Target, an acyltransferase from Lachnospiraceae: MEKLKIILKICRTFVELLLKKIIHRGFYFNCVILKSKSAKIKINRLANLSIGAKVRLDDNCDIRSSKNLSIGRGSEIGVGTAIISTKTGTVEIEENVFLNRNCTVVSCEKIVIGAGTAIGYNVVILDHDHYYVKDGPQPWNKIKTAPVIIGKNVWIGANVTILAGTTIGDNAVIAAGSVIKGDIPKSKLILQKRSTEYREIK

Starting design, an 86-residue minibinder: SVDLSRYGLTPRLVESFAPFLRRARRRGLEEQVIMFLASLAETVDEDEFEENVETFRRFLERHGVDVSPEEFAEAARRFRREVRRR

Backbone model:
């Protein structure tokens, strides 16, 4: 009865999301969505959230919109992955995007993940950073932002960090464990070798 | 066809992936598979290796390339053994 279980899951999801749509004016969804019971969806007042057809939301994933968040047709949000649009941020996940388990996507300005892109586990994508001052109190509430634009058909390996102001061209391959900031050309392989530098503290 | 030497690879090293390379070529993804293999050759951690292989398999599958999990994982392990022998 595997087919029946899938149909019941779709129907349960439809009812749950329909109830959310009644309460949240900016919520839009397609009737064919596969959502785990443990997946969380939160939409703040006046925020927008759009979920396309055949989207899969796995166990314990966390989808939060405080401004604008869209998940395109056929995309899959893996176990425990968090996608968060803050009050100043927009997240656009295009069609057929795969985010593996335990990823973190948090926008304070703009994050775009292009169609057909696949992202490995434990990947962090942030379009913001905090200011640091050497002397005096740290300004934890002061945020510097720059958009992150990931192109179409990109493969990002596990344990990658994508920092504010990064643009990744279409068809790029980002090796696991990379820390990415800046412009990555289309159709390029990014391999980062690591070294440690020691300097004296004055 | 993609120049393997550009990525530090040889036909011998990628032999286990030959059927997947042909299938990916039909979808315009041959070079991305080669780039993936180049990145995989640098992967030391076993759990990271297994997860990257599965994530790339999912990438190929979502682009219409026929890839079984067992067949792809075996090809990847054969590739790693060949890399370690060079």
């Amino acid at each position: 009865m595997e087919k029946l279980k899938i149909i019941l899951k779709i129907c349960r999801t439809f009812v749950e999301l329909l109830l959310k749509k009644i309460i949240h004016r900016g919520f839009y969804f397609n009737c064919v969505i596969l959502k785990s019971k443990s997946a969380k969806i939160k939409i703040n007042r006046l925020a927008n959230l759009s979920i396309g057809a055949k989207v899969r939301l796995d166990d314990n994933c966390d989808i939060r919109s405080s401004k604008n968040l869209s998940i395109g047709r056929g995309s899959e949000i893996g176990v425990g992955t968090a996608i968060i649009s803050t009050k100043t941020g927009t997240v656009e996940i295009e069609e057929n995007v795969f985010l593996n388990r335990n990823c973190t996507v948090v926008s304070c300005e703009k994050i775009v993940i292009g169609a057909g892109t696949a992202i490995g586990y434990n990947v962090v994508i942030l379009d913001h950073d905090h200011y640091y001052v050497k002397d005096g109190p740290q300004p934890w509430n002061k945020i510097k932002t720059a958009p992150v634009i990931i192109g179409k058909n990109v493969w990002i390996g596990a344990n990658v960090t994508i920092l504010a102001g990064t643009t990744i061209g279409d068809n790029a391959v980002i090796a696991a464990g990379s820390v990415i900031k800046g412009d990555i050309p289309k159709s390029k392989l990014i391999l980062q070798k690591r070294s440690t530098e020691y300097r004296e503290i004055k | 066809s993609v120049d393997l030497s550009r990525y530090g690879l040889t036909p011998r090293l990628v032999e286990s992936f030959a059927p997947f390379l042909r299938r990916a070529r039909r979808r315009g993804l041959e070079e991305q598979v080669i780039m993936f293999l180049a990145s995989l050759a640098e992967t030391v951690d076993e759990d990271e290796f297994e997860e990257n292989v599965e994530t790339f398999r999912r990438f190929l599958e979502r682009h219409g390339v026929d890839v079984s999990p067992e067949e792809f994982a075996e090809a990847a392990r054969r590739f790693r053994r060949e890399v370690r022998r060079r």

The site is a face of target strands and loops, with Trp155 near the middle. Binder helix 2 lies against the target's Val173, Ala175, Leu189 and Leu191, while helix 3 runs across Trp155 toward the target's Phe98 and Glu76. All structures and binding outcomes here are computational predictions, judged by a model's scoring of the interface rather than by experiment. Each mutant is compared with the template, meaning the best design so far, and mutations are always in the binder.

## Mutant 1: position 62

Arg62 to Glu, in helix 3, is predicted to be strongly deleterious. The arginine forms a salt bridge with the target's Glu76, hydrogen-bonds to the Gly74 backbone, and rests on Asn96 and Phe98. Glutamate keeps only the Asn96 contact. It also brings a negative charge near Glu76, so repulsion probably adds to the cost.

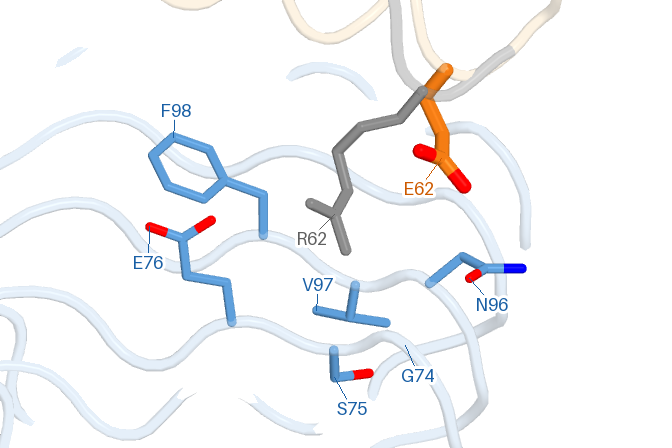
Arg62 to Glu near the target's Glu76, Asn96 and Phe98, with the old side chain in gray, the new one in orange and target residues in blue. Here and below, any dashes link polar atoms that lie close in one sampled model; the text goes by what most predictions agree on, which may be fewer bonds.

## Mutant 2: position 7

With Tyr7 to Val, predicted binding is greatly reduced. Tyrosine extends from a binder loop to the target's Leu189, whereas valine, presumably too short, finds no stable partner. Binder Gln32 also loses touch with the target's Val173, suggesting that the ring helps seat this end of the interface.

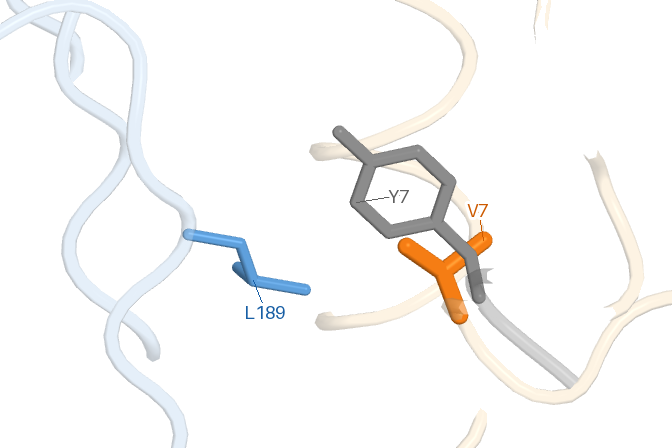
Tyr7 to Val beside the target's Leu189.

## Mutant 3: positions 35 and 56

Met35 to Phe together with Phe56 to His is heavily disfavored by the calculation. In the template, Met35 in helix 2 fits among the target's Val173, Ser187, Lys188 and Leu189, and Phe56 in helix 3 leans on Trp155. The mutant cannot be placed reliably on the target. A rigid ring may fit poorly where methionine can bend, and histidine is more polar than phenylalanine, but the two effects cannot be separated.

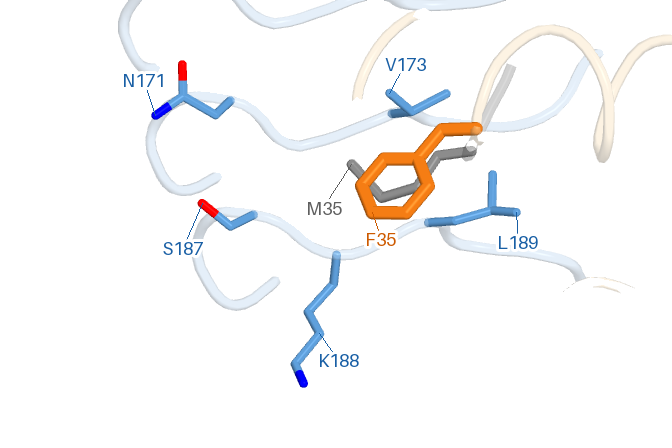
Met35 to Phe with the target's Val173, Ser187, Lys188 and Leu189.

## Mutant 4: positions 42 and 56

Combining Glu42 to Asp with Phe56 to Tyr has a large negative predicted effect. The shorter acid in helix 2 now only grazes the target's Leu191, while tyrosine still meets Trp155. Binder Gln32 and Thr55 lose packing against the target's Asn171 and Gly120, respectively. The added hydroxyl might shift the fit, though these modest changes do not show which mutation is responsible.

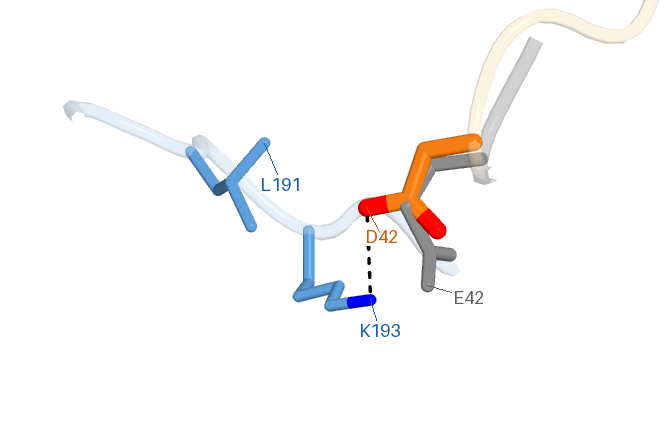
Glu42 to Asp near the target's Leu191 and Lys193.

## Mutant 5: position 63

His63 to Leu is far inferior by the score. This helix 3 histidine touches the target's Gly116 and hydrogen-bonds to Asn153. Leucine stays against Asn153 but loses both the bond and the Gly116 contact. Although binder Phe59 gains a contact with the target's Val154, the likely lesson is that this spot needs a polar partner.

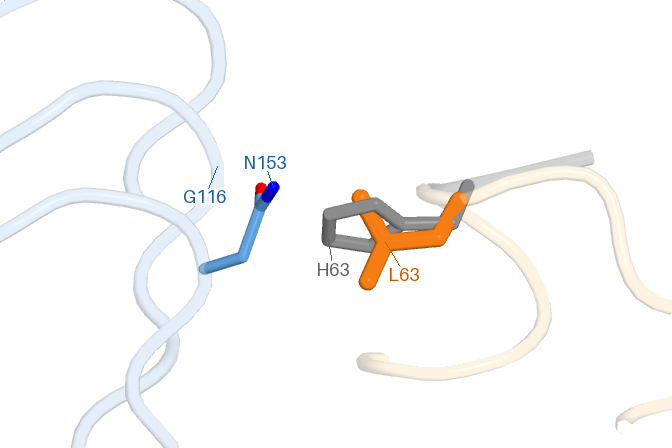
His63 to Leu beside the target's Gly116 and Asn153.

## Mutant 6: position 56

Phe56 to Thr reduces predicted binding. Threonine makes a hydrogen bond to the target's Trp155 in place of the ring's packing, and a few other contacts rearrange. One small polar group apparently cannot replace a broad nonpolar surface against the indole.

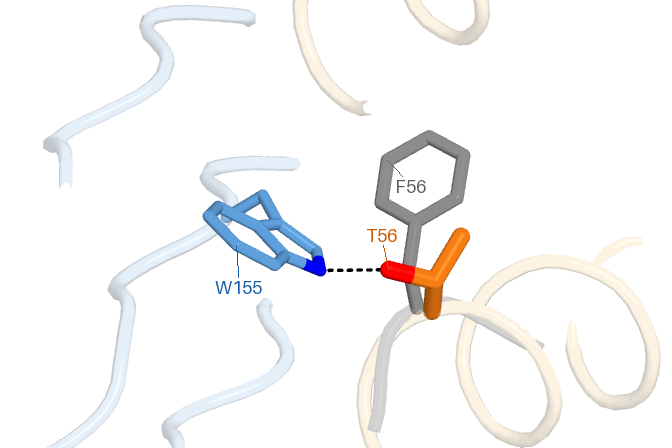
Phe56 to Thr against the target's Trp155.

## Mutant 7: positions 35 and 59

Met35 to Gln plus Phe59 to Glu is predicted to be highly deleterious, and the model finds no trustworthy binding arrangement. Met35 normally fills the patch around the target's Val173 and Leu189, while Phe59 in helix 3 covers Ala118, Asn153 and Trp155. Burying an amide or an acid on these largely nonpolar surfaces is probably costly, but either mutation could dominate.

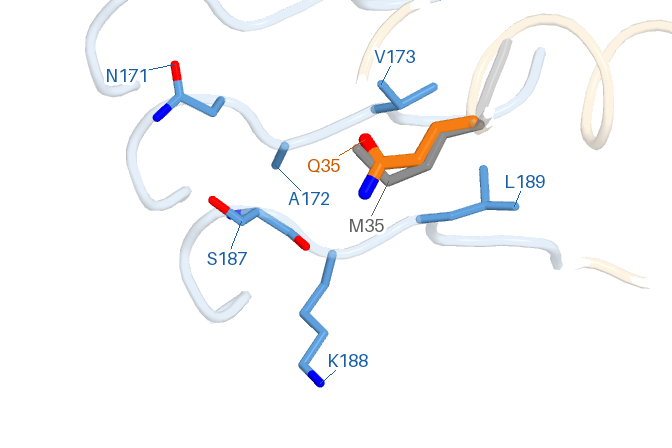
Met35 to Gln, with the mutant overlaid on the earlier design's pose, near the target's Val173, Ser187, Lys188 and Leu189.

## Mutant 8: positions 32 and 58

For Gln32 to Leu with Arg58 to Trp, predicted binding falls sharply, and the binder's placement becomes uncertain. In the template, Gln32 in helix 2 hydrogen-bonds to the backbone of the target's Asn153 and Asn171. Arg58 in helix 3 pairs with the target's Glu76 and lies on Phe98. Leucine cannot make those hydrogen bonds and tryptophan cannot make the salt bridge, so both are plausible culprits.

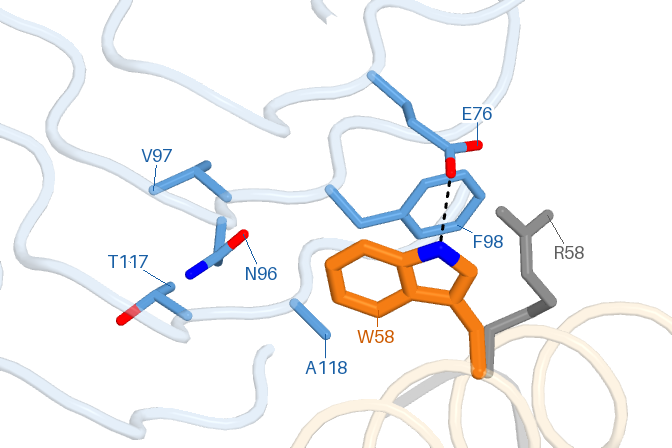
Arg58 to Trp near the target's Glu76, Asn96 and Phe98.

## Mutant 9: positions 51 and 63

Glu51 to Pro with His63 to Gln is favored by the calculation. At position 51 in helix 3, proline gives up a salt bridge to the target's Arg101 but still contacts Tyr121. Glutamine preserves the hydrogen bond to the target's Asn153 and adds one to the Gly116 backbone. That fits the polar preference suggested by Leu63, although the gain cannot be assigned to one mutation. Both are carried into the new template.

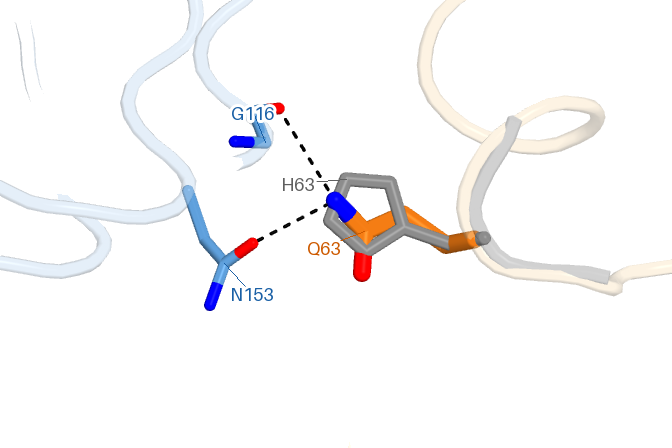
His63 to Gln beside the target's Gly116 and Asn153.

## Mutant 10: position 11

The predicted effect of Pro11 to Glu is negative. Neither residue has a lasting contact with the target, so the interface offers no direct explanation. Proline may help set the shape at the start of helix 1.

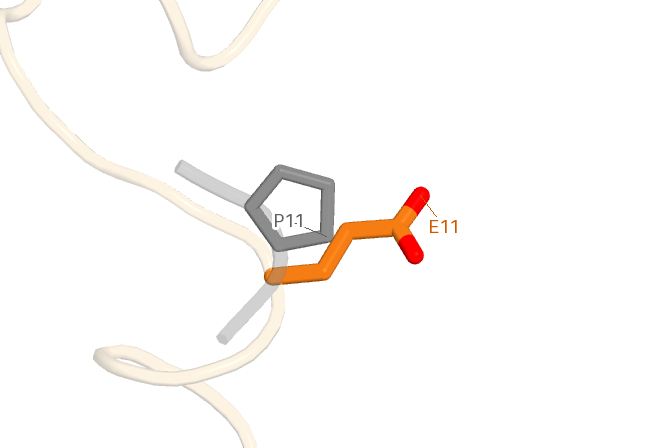
Pro11 to Glu, with no target residue near enough to be drawn.

## Mutant 11: position 52

Asn52 to Asp is predicted to be beneficial. Both side chains sit in helix 3 against the target's Trp155 and hydrogen-bond to the Ala158 backbone. The new contacts arise nearby: binder Glu48 with the target's Ala176, binder Glu54 with Asn100, and binder Thr55 with Trp155. A carboxylate may accept the backbone hydrogen bond more strongly and so settle the helix. Asp52 joins the template.

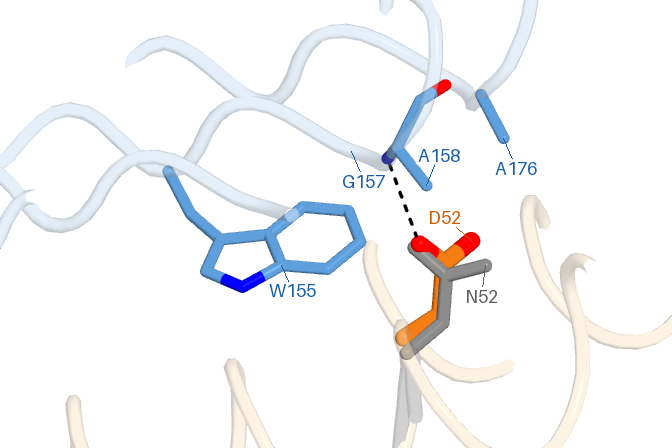
Asn52 to Asp among the target's Trp155, Gly157, Ala158 and Ala176.

## Mutant 12: positions 48, 51 and 62

The triple mutant Glu48 to Val, Pro51 to Gln and Arg62 to Met is superior by the score. Valine loses glutamate's hydrogen bond to the target's Asn159 and only brushes that loop. Gln51 keeps the contact with the target's Tyr121, which binder Glu54 now bonds to instead of Asn100.

Methionine trades arginine's salt bridge and hydrogen bonds for packing on the target's Val97, Phe98, Gly116 and Ala118. The salt bridge at 62 is therefore dispensable in this combination, and the earlier Glu62 may have suffered from its charge and poor packing. No mutation is isolated here, and all three enter the template.

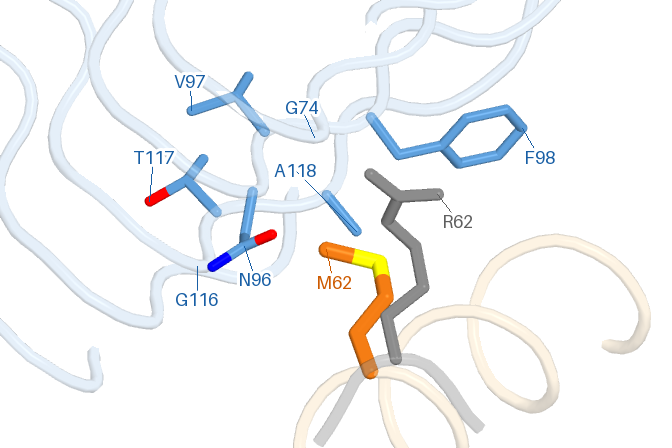
Arg62 to Met against the target's Val97, Phe98, Gly116 and Ala118.

## Mutant 13: positions 38, 52 and 56

Ala38 to Glu, Asp52 to Trp and Phe56 to Leu together are strongly disfavored by the calculation, with no dependable model of the complex. Ala38 in helix 2 lies at the edge of the target's Leu189, and the other two positions flank Trp155. Charge beside a leucine, bulk in place of aspartate's backbone bond, and loss of the aromatic ring could each contribute.

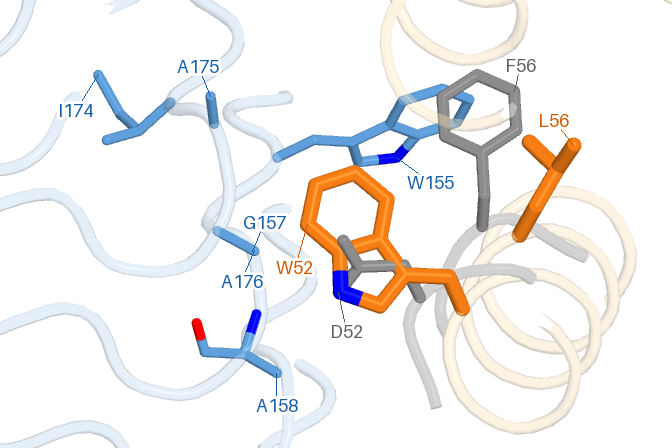
Asp52 to Trp and Phe56 to Leu around the target's Trp155, Ala158 and Ala175.

## Mutant 14: position 42

Glu42 to Thr leaves predicted binding essentially unchanged, and the template keeps glutamate. Threonine makes only marginal contact with the target's Leu191, so that packing seems to matter little. This points toward Tyr56 as the problem in mutant 4, though aspartate was never tested alone and the template has since changed.

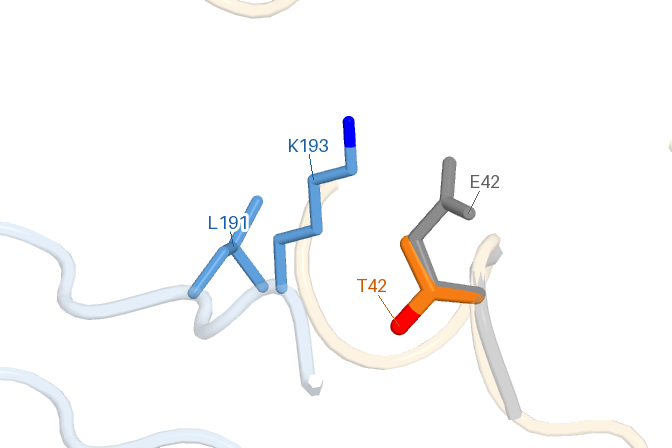
Glu42 to Thr near the target's Leu191 and Lys193.

## Mutant 15: positions 39 and 56

Ser39 to Thr with Phe56 to Asn is markedly inferior by the score. Threonine in helix 2 still meets the target's Ala175, and asparagine still meets Trp155. However, binder Met35, Glu42 and Glu54 lose packing on the target's Ser187, Leu191 and Tyr121, respectively. Losing the ring is a likely contributor, given the Thr56 result, and the extra methyl at 39 may also nudge the helix.

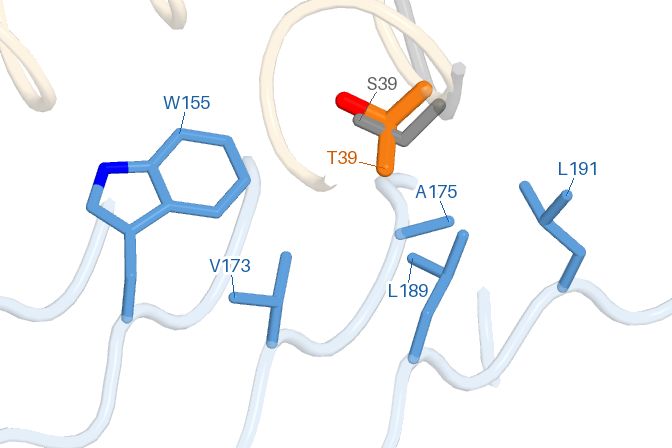
Ser39 to Thr near the target's Trp155, Val173 and Ala175.

## Mutant 16: positions 38 and 52

Ala38 to Ile paired with Asp52 to Gly has a strongly negative predicted effect. Isoleucine gains packing on the target's Leu189, but binder Tyr7 loses it, perhaps through crowding. Glycine drops the hydrogen bond to the target's Ala158 and most contact with Trp155, and binder Thr55 also comes away from that tryptophan. Glycine may loosen helix 3 as well, but the blame cannot be divided.

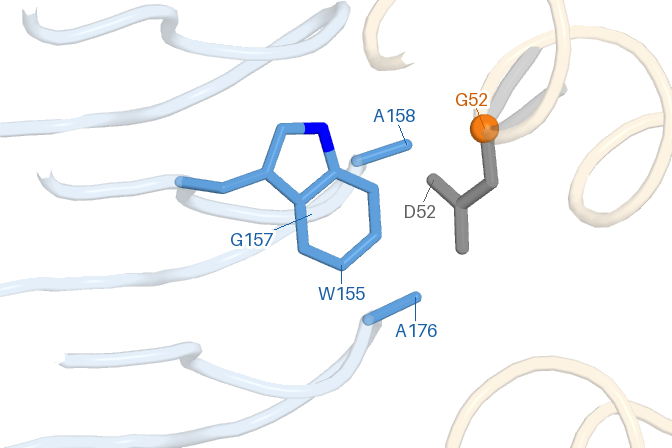
Asp52 to Gly near the target's Trp155, Gly157 and Ala158.

## The best design and what the target wants

The best design is mutant 12: SVDLSRYGLTPRLVESFAPFLRRARRRGLEEQVIMFLASLAETVDEDVFEQDVETFRRFLEMQGVDVSPEEFAEAARRFRREVRRR

It carries Glu48 to Val, Glu51 to Gln, Asn52 to Asp, Arg62 to Met and His63 to Gln. Its predicted binding is much improved over the start, and its interface is modelled with confidence.

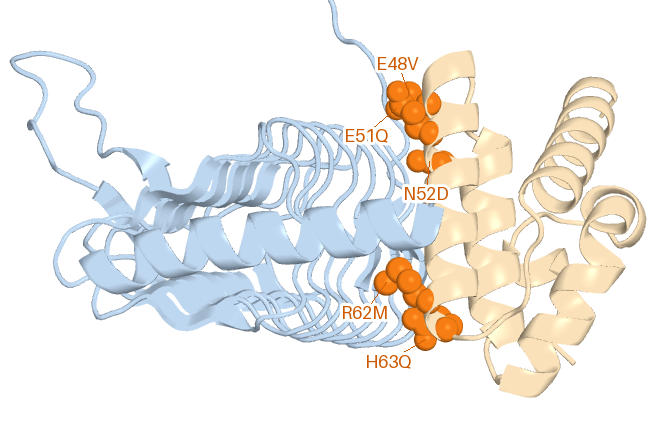
The whole final complex, with the target in pale blue, the binder in pale orange and side chains that differ from the start as orange spheres.

The predictions favor nonpolar cover over the target's Trp155, supplied by binder Phe36, Thr55, Phe56 and Phe59. Every mutant that replaces Phe56 is disfavored, though only threonine is tested alone. At one end, binder Tyr7 and Met35 cover the target's Leu189 region. At the other, binder Met62 lies on the target's Phe98 and Ala118, while binder Arg58 pairs with Glu76.

Around this core, the calculation favors hydrogen bonds to the target's backbone: binder Asp52 to Ala158, binder Gln63 to Gly116, and binder Gln32 to Asn153 and Asn171. Position 42 tolerates threonine, and position 51 manages without its salt bridge. The predictions argue against an acid at 62, a nonpolar residue at 63, a short side chain at 7 and swapping Pro11 for glutamate. On weaker evidence from combined mutations, they also favor keeping 35 and 59 nonpolar, 38 and 39 small, and 52 a compact hydrogen-bond acceptor.